# Side-chain replacements in a minibinder against a Helicobacter DjlA-domain protein

The target is a Helicobacter protein containing a co-chaperone DjlA N-terminal domain. Its binding site consists mainly of two helical stretches and nearby loop residues, which face a three-helix binder of 64 residues.

Target sequence: MFLHFLNQEQQGVLLYLTKEVMHSDGRDHELQLAQIEILSKQCENGVEERKISLEELSPIFTENKAKHSLLLELIGVALADSRWHENEKALIEKYAHKMGVSEQKVEELKNWVLKQMELYSQAISLLD

Starting binder: NFARDLAVYLGYAVALQYIGNEGDPVKAATLRRIMRKILKWLEENADGDQQVFKAADYLREKLQ

All structures and binding outcomes described here are computed, not measured. Each step is compared with the reference, the best design so far, which is initially the starting binder. Residues belong to the binder unless assigned to the target.

## Step 1: Isoleucine 19 to histidine

Ile19, in helix 1, rests against target Glu30. When histidine is introduced, predicted binding weakens. The variant has no reliable placement on the target, so contacts cannot explain the loss.

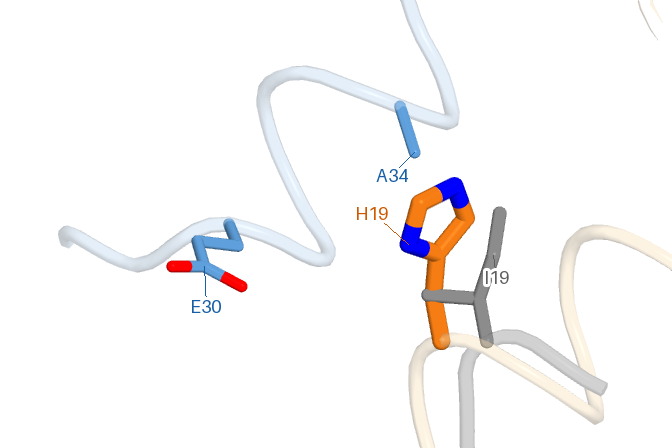
Isoleucine 19 (gray) to histidine (orange), with target Glu30 and Ala34 in blue. These views use one predicted model apiece and draw its polar contacts as dashes; a bond that most other predictions lack is treated as absent in the text.

## Step 2: Glutamine 51 to threonine, tyrosine 58 to isoleucine

In helix 3, Gln51 touches target Gln42, while Tyr58 lies across target Glu37, Ile38 and Lys41. Modelled with the target, the double variant appears a far weaker binder. Its position is uncertain. Losing the broad ring may matter, but either replacement could be responsible.

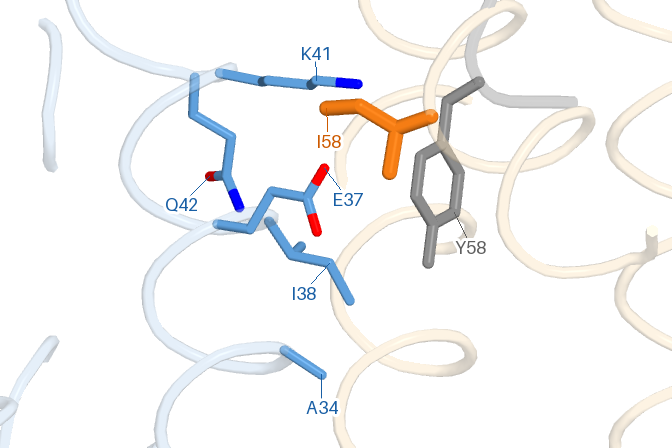
Tyrosine 58 to isoleucine, with target Glu37, Ile38 and Lys41.

## Step 3: Leucine 16 to serine

Leu16, in helix 1, nestles among target Leu31, Ala34, Gln35 and Ile38. Serine here sharply reduces predicted binding. No dependable complex emerges, plausibly because a small polar side chain cannot fill this largely nonpolar patch.

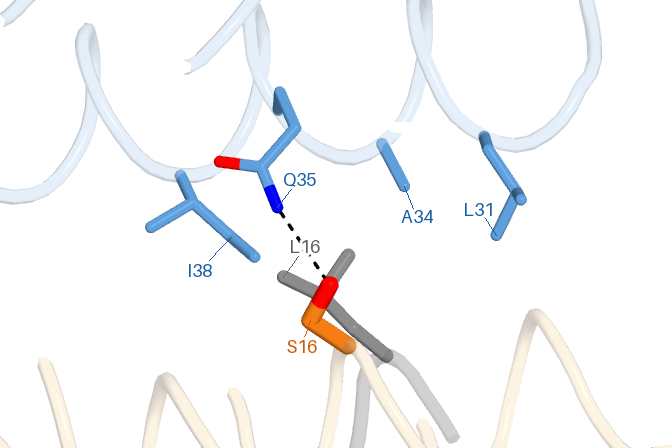
Leucine 16 to serine, with target Leu31, Ala34, Gln35 and Ile38.

## Step 4: Tyrosine 9 to leucine, isoleucine 34 to asparagine

Tyr9, in helix 1, meets target Met1 and Tyr120. Ile34, in helix 2, meets target Ile124, Leu127 and Asp128. The replacements yield a binder expected to grip about as firmly as the reference, which stays unchanged.

Leu9 keeps only target Met1, and Asn34 only target Ile124. Val14 loses its contact, but Ala7 and Trp41 reach target Leu127, and Lys37 takes over from Arg33 in a salt bridge to target Asp128. Gains and losses may cancel.

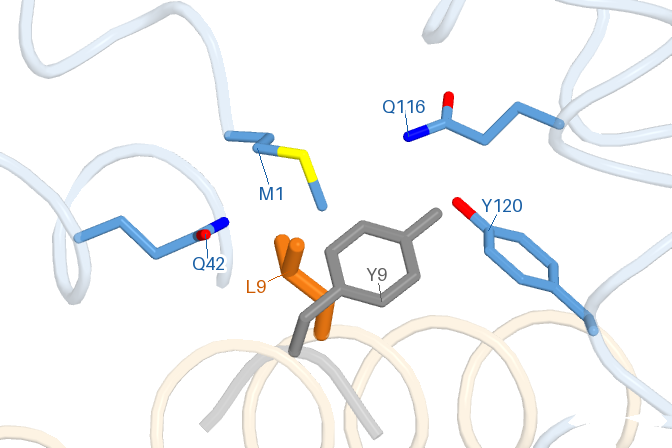
Tyrosine 9 to leucine, with target Met1, Gln42, Gln116 and Tyr120.

## Step 5: Tyrosine 58 to lysine

Tyr58, which covers target Glu37, Ile38 and Lys41, now changes alone. Lysine makes the design bind far worse in the prediction. Its placement is unresolved, but a flexible, charged chain is probably a poor substitute for the ring's flat packing surface.

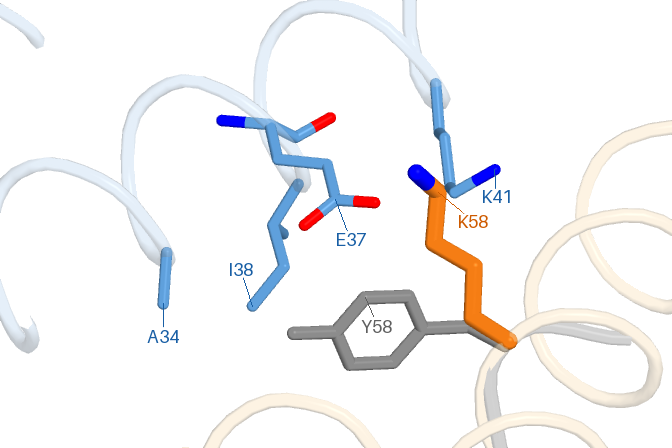
Tyrosine 58 to lysine, overlaid on the reference pose, with target Glu37, Ile38 and Lys41.

## Step 6: Isoleucine 38 to glutamate

The binder's own Ile38, in helix 2, only grazes target Leu127. Glutamate greatly weakens computed binding. No trustworthy arrangement results, and so light a contact hardly explains the loss. A charge may be costly in these nonpolar surroundings.

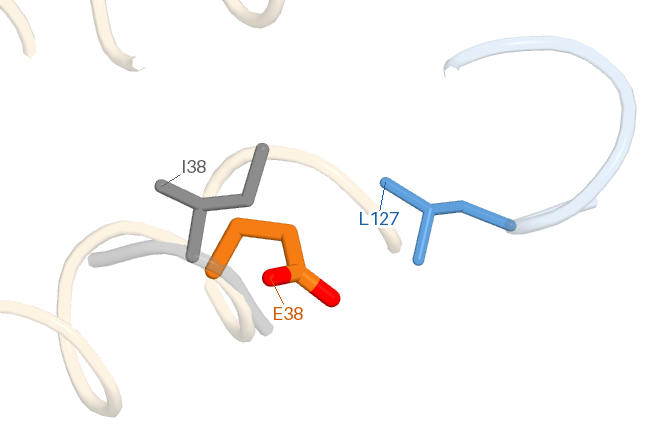
Isoleucine 38 to glutamate, overlaid on the reference pose, with target Leu127.

## Step 7: Isoleucine 19 to arginine, tyrosine 58 to phenylalanine

Ile19 contacts target Glu30, and Tyr58 spans target Glu37, Ile38 and Lys41. When both replacements enter the reference, predicted binding falls steeply. The complex is uncertain, and the added charge cannot be judged apart from the missing hydroxyl.

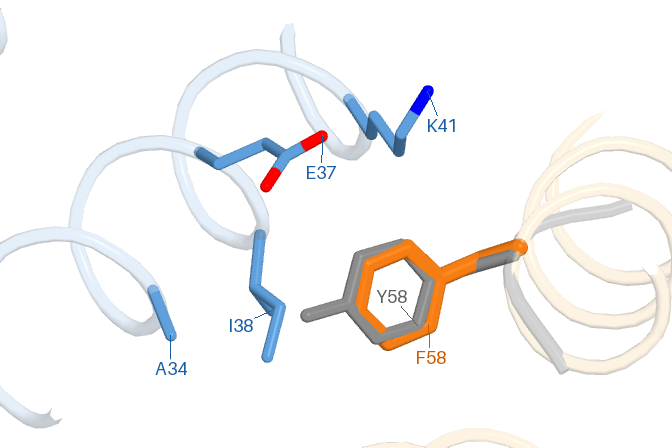
Tyrosine 58 to phenylalanine, overlaid on the reference pose, with target Glu37, Ile38 and Lys41.

## Step 8: Leucine 16 to methionine, glutamine 51 to valine

Leu16 occupies the patch between target Leu31 and Ile38, and Gln51 touches target Gln42. The modelled variant seems a much weaker binder. It has no clear docking position. Methionine may fit less snugly than branched leucine, though valine could equally be the cause.

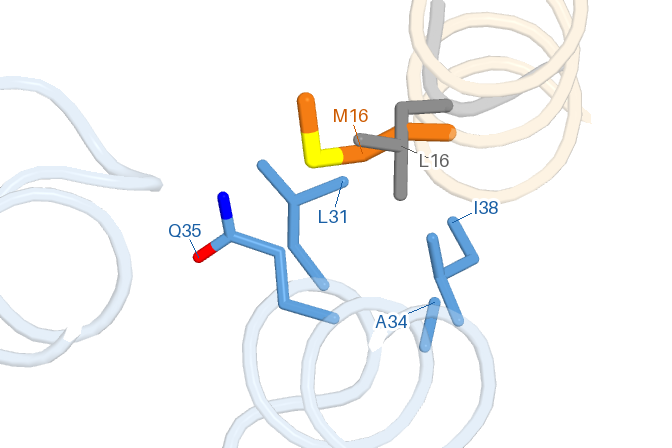
Leucine 16 to methionine, with target Leu31, Ala34, Gln35 and Ile38.

## Step 9: Isoleucine 34 to valine

Ile34 sits against target Ile124, Leu127 and Asp128. In this binder, valine boosts predicted binding, and the variant becomes the reference.

Val34 keeps those partners, while Ala13 gains target Tyr120 and binder Leu31 gains target Ile124. Trimming one carbon while keeping a branched, nonpolar shape may let the helices settle closer.

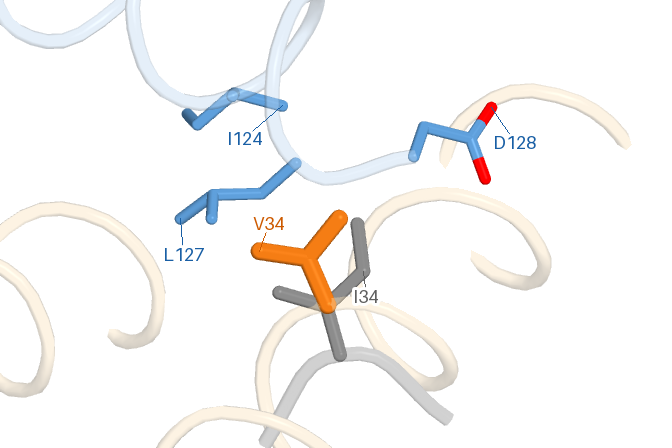
Isoleucine 34 to valine, with target Ile124, Leu127 and Asp128.

## Step 10: Lysine 37 to alanine

Lys37, in helix 2, hydrogen-bonds to the backbone of target Leu127. Alanine yields a binder expected to hold far less firmly. It cannot be placed reliably, perhaps because a methyl group offers neither lysine's reach nor its hydrogen bond.

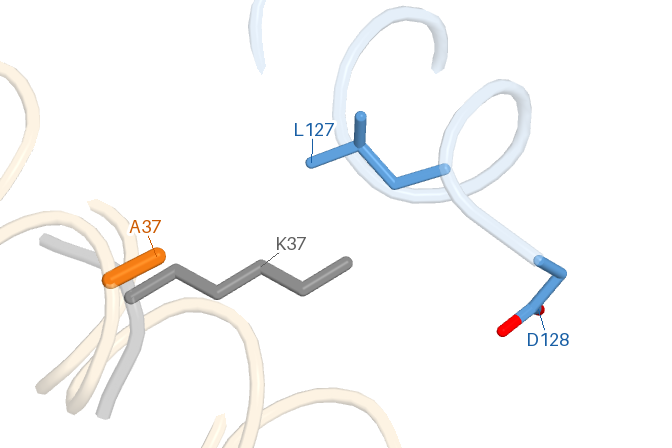
Lysine 37 to alanine, with target Leu127 and Asp128.

## Step 11: Arginine 33 to lysine, valine 34 to methionine

In helix 2, Arg33 forms a salt bridge with target Asp128, and Val34 touches target Ile124, Leu127 and Asp128. Together, the replacements make predicted binding much worse.

The binder shifts, leaving Lys33 without a steady partner and Met34 against target Tyr120, Ser121 and Ile124. Tyr9 changes hydrogen-bond partners and Ala7 gains a contact, while Val14 and Thr30 lose theirs. Methionine's length may force the shift, but neither replacement is tested alone.

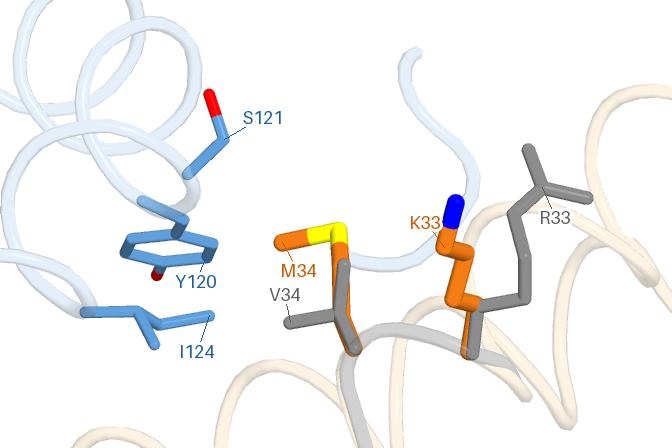
Valine 34 to methionine and arginine 33 to lysine, with the old binder overlaid on the new pose near target Tyr120, Ser121 and Ile124.

## Step 12: Glutamate 22 to arginine

Glu22, in the loop after helix 1, lies near target Glu30, which is also negative. Arginine strengthens computed binding and is carried forward alongside Val34.

Arg22 leans on target Glu30 and forms salt bridges with it and target Asp28, although Gln51 leaves target Gln42. Turning repulsion into attraction likely explains the gain.

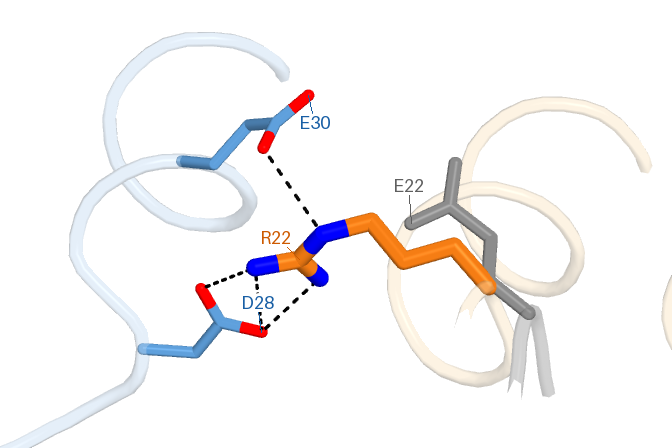
Glutamate 22 to arginine, with target Asp28 and Glu30.

## Step 13: Glutamine 17 to leucine

Gln17, in helix 1, brushes target Ser121 and Ile124. When leucine is introduced, predicted binding is greatly weakened.

Leu17 settles against target Ile124, but Tyr9 loses target Gln42, and Arg22 loses its bridge to target Asp28 and its packing against target Glu30. A local nonpolar contact may come at the expense of the wider fit.

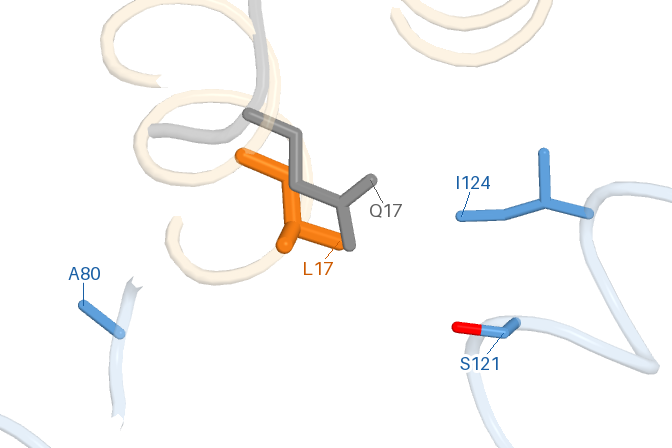
Glutamine 17 to leucine, with target Ala80, Ser121 and Ile124.

## Step 14: Tyrosine 9 to glutamine, isoleucine 19 to arginine

In this reference, Tyr9 touches target Met1 and Gln42 and hydrogen-bonds to target His4, while Ile19 meets target Glu30 and Leu31. The modelled variant appears to bind more weakly.

Gln9 keeps target Met1 and hydrogen-bonds to target Gln42, and Arg19 adds a salt bridge to target Glu30. However, Leu16 loses target Gln35 and Ile38, and Arg22 loses target Asp128. The new polar contacts may not repay these losses.

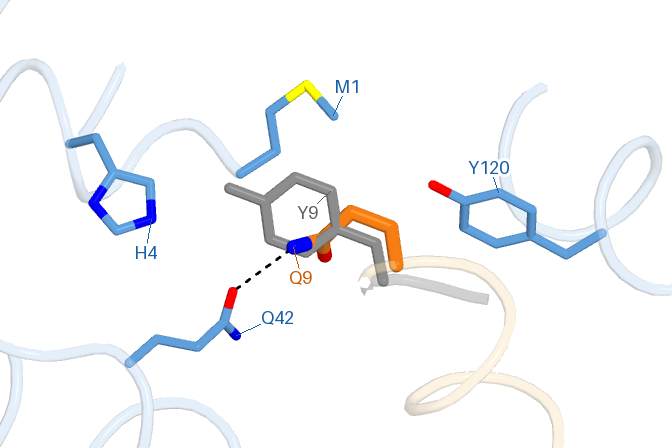
Tyrosine 9 to glutamine, with target Met1, His4, Gln42 and Tyr120.

## Step 15: Tyrosine 9 to glutamine, valine 14 to alanine

Tyr9 again starts beside target Met1, His4 and Gln42, and Val14, also in helix 1, touches target Ile124. This pair improves predicted binding and joins the reference.

Gln9 meets target Met1 and Tyr120 and hydrogen-bonds to target Gln42. Ala14 retains target Ile124, and Gln17 gains a hydrogen bond to target Ser121, although Arg22 and Leu31 give up contacts. The contrast with step 14 suggests that the accompanying replacement matters, and alanine may allow a closer approach, but neither change can claim sole credit.

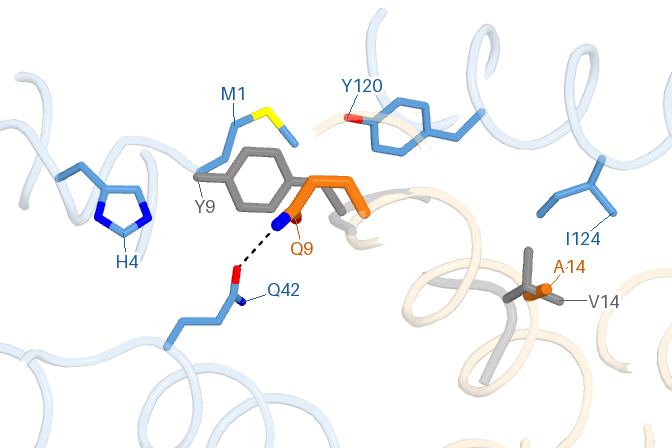
Tyrosine 9 to glutamine and valine 14 to alanine, with target Met1, Gln42, Tyr120 and Ile124.

## Step 16: Lysine 37 to methionine, glutamine 51 to histidine

Lys37 hydrogen-bonds to the backbone of target Leu127, and Gln51 again touches target Gln42. The replacements yield a binder expected to grip less firmly than the reference.

Met37 and His51 touch the same partners, but the hydrogen bond disappears and Leu10 loses target Ala123. A cost for removing lysine's amino group would agree with step 10, though histidine may contribute.

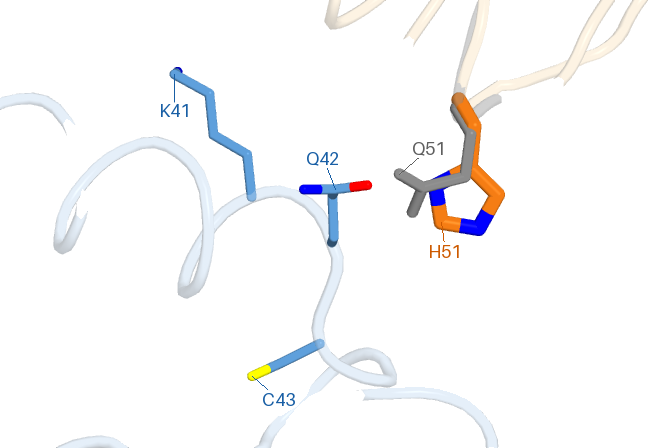
Glutamine 51 to histidine, with target Lys41, Gln42 and Cys43.

## The resulting design

The best design comes from step 15. It combines tyrosine 9 to glutamine, valine 14 to alanine, glutamate 22 to arginine and isoleucine 34 to valine. Its interface is confidently modelled, and its predicted binding is far better than that of the start.

Final binder: NFARDLAVQLGYAAALQYIGNRGDPVKAATLRRVMRKILKWLEENADGDQQVFKAADYLREKLQ

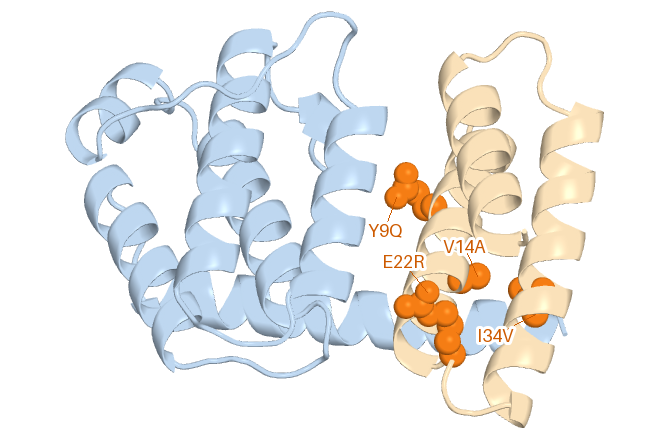
The final complex, with the target pale blue, the binder pale orange and the changed side chains as orange spheres.

## What this target wants from a binder

Along the target helix running from Glu30 to Gln42, the predictions favor branched nonpolar side chains at binder positions 16 and 19, tyrosine at 58, and a positive charge at 22 facing target Glu30.

Near the target's C-terminus, they favor compact valine at 34, nonpolar isoleucine at 38, and hydrogen-bonding side chains at 17 and 37, namely glutamine and lysine. Arg33 supplies a salt bridge to target Asp128, and Gln9 and Ala14 are favored as a pair.

The predictions argue against serine at 16, leucine at 17, histidine at 19, glutamate at 22 or 38, alanine at 37 and lysine at 58. They also favor judging the whole interface, since an attractive new contact can coincide with losses elsewhere.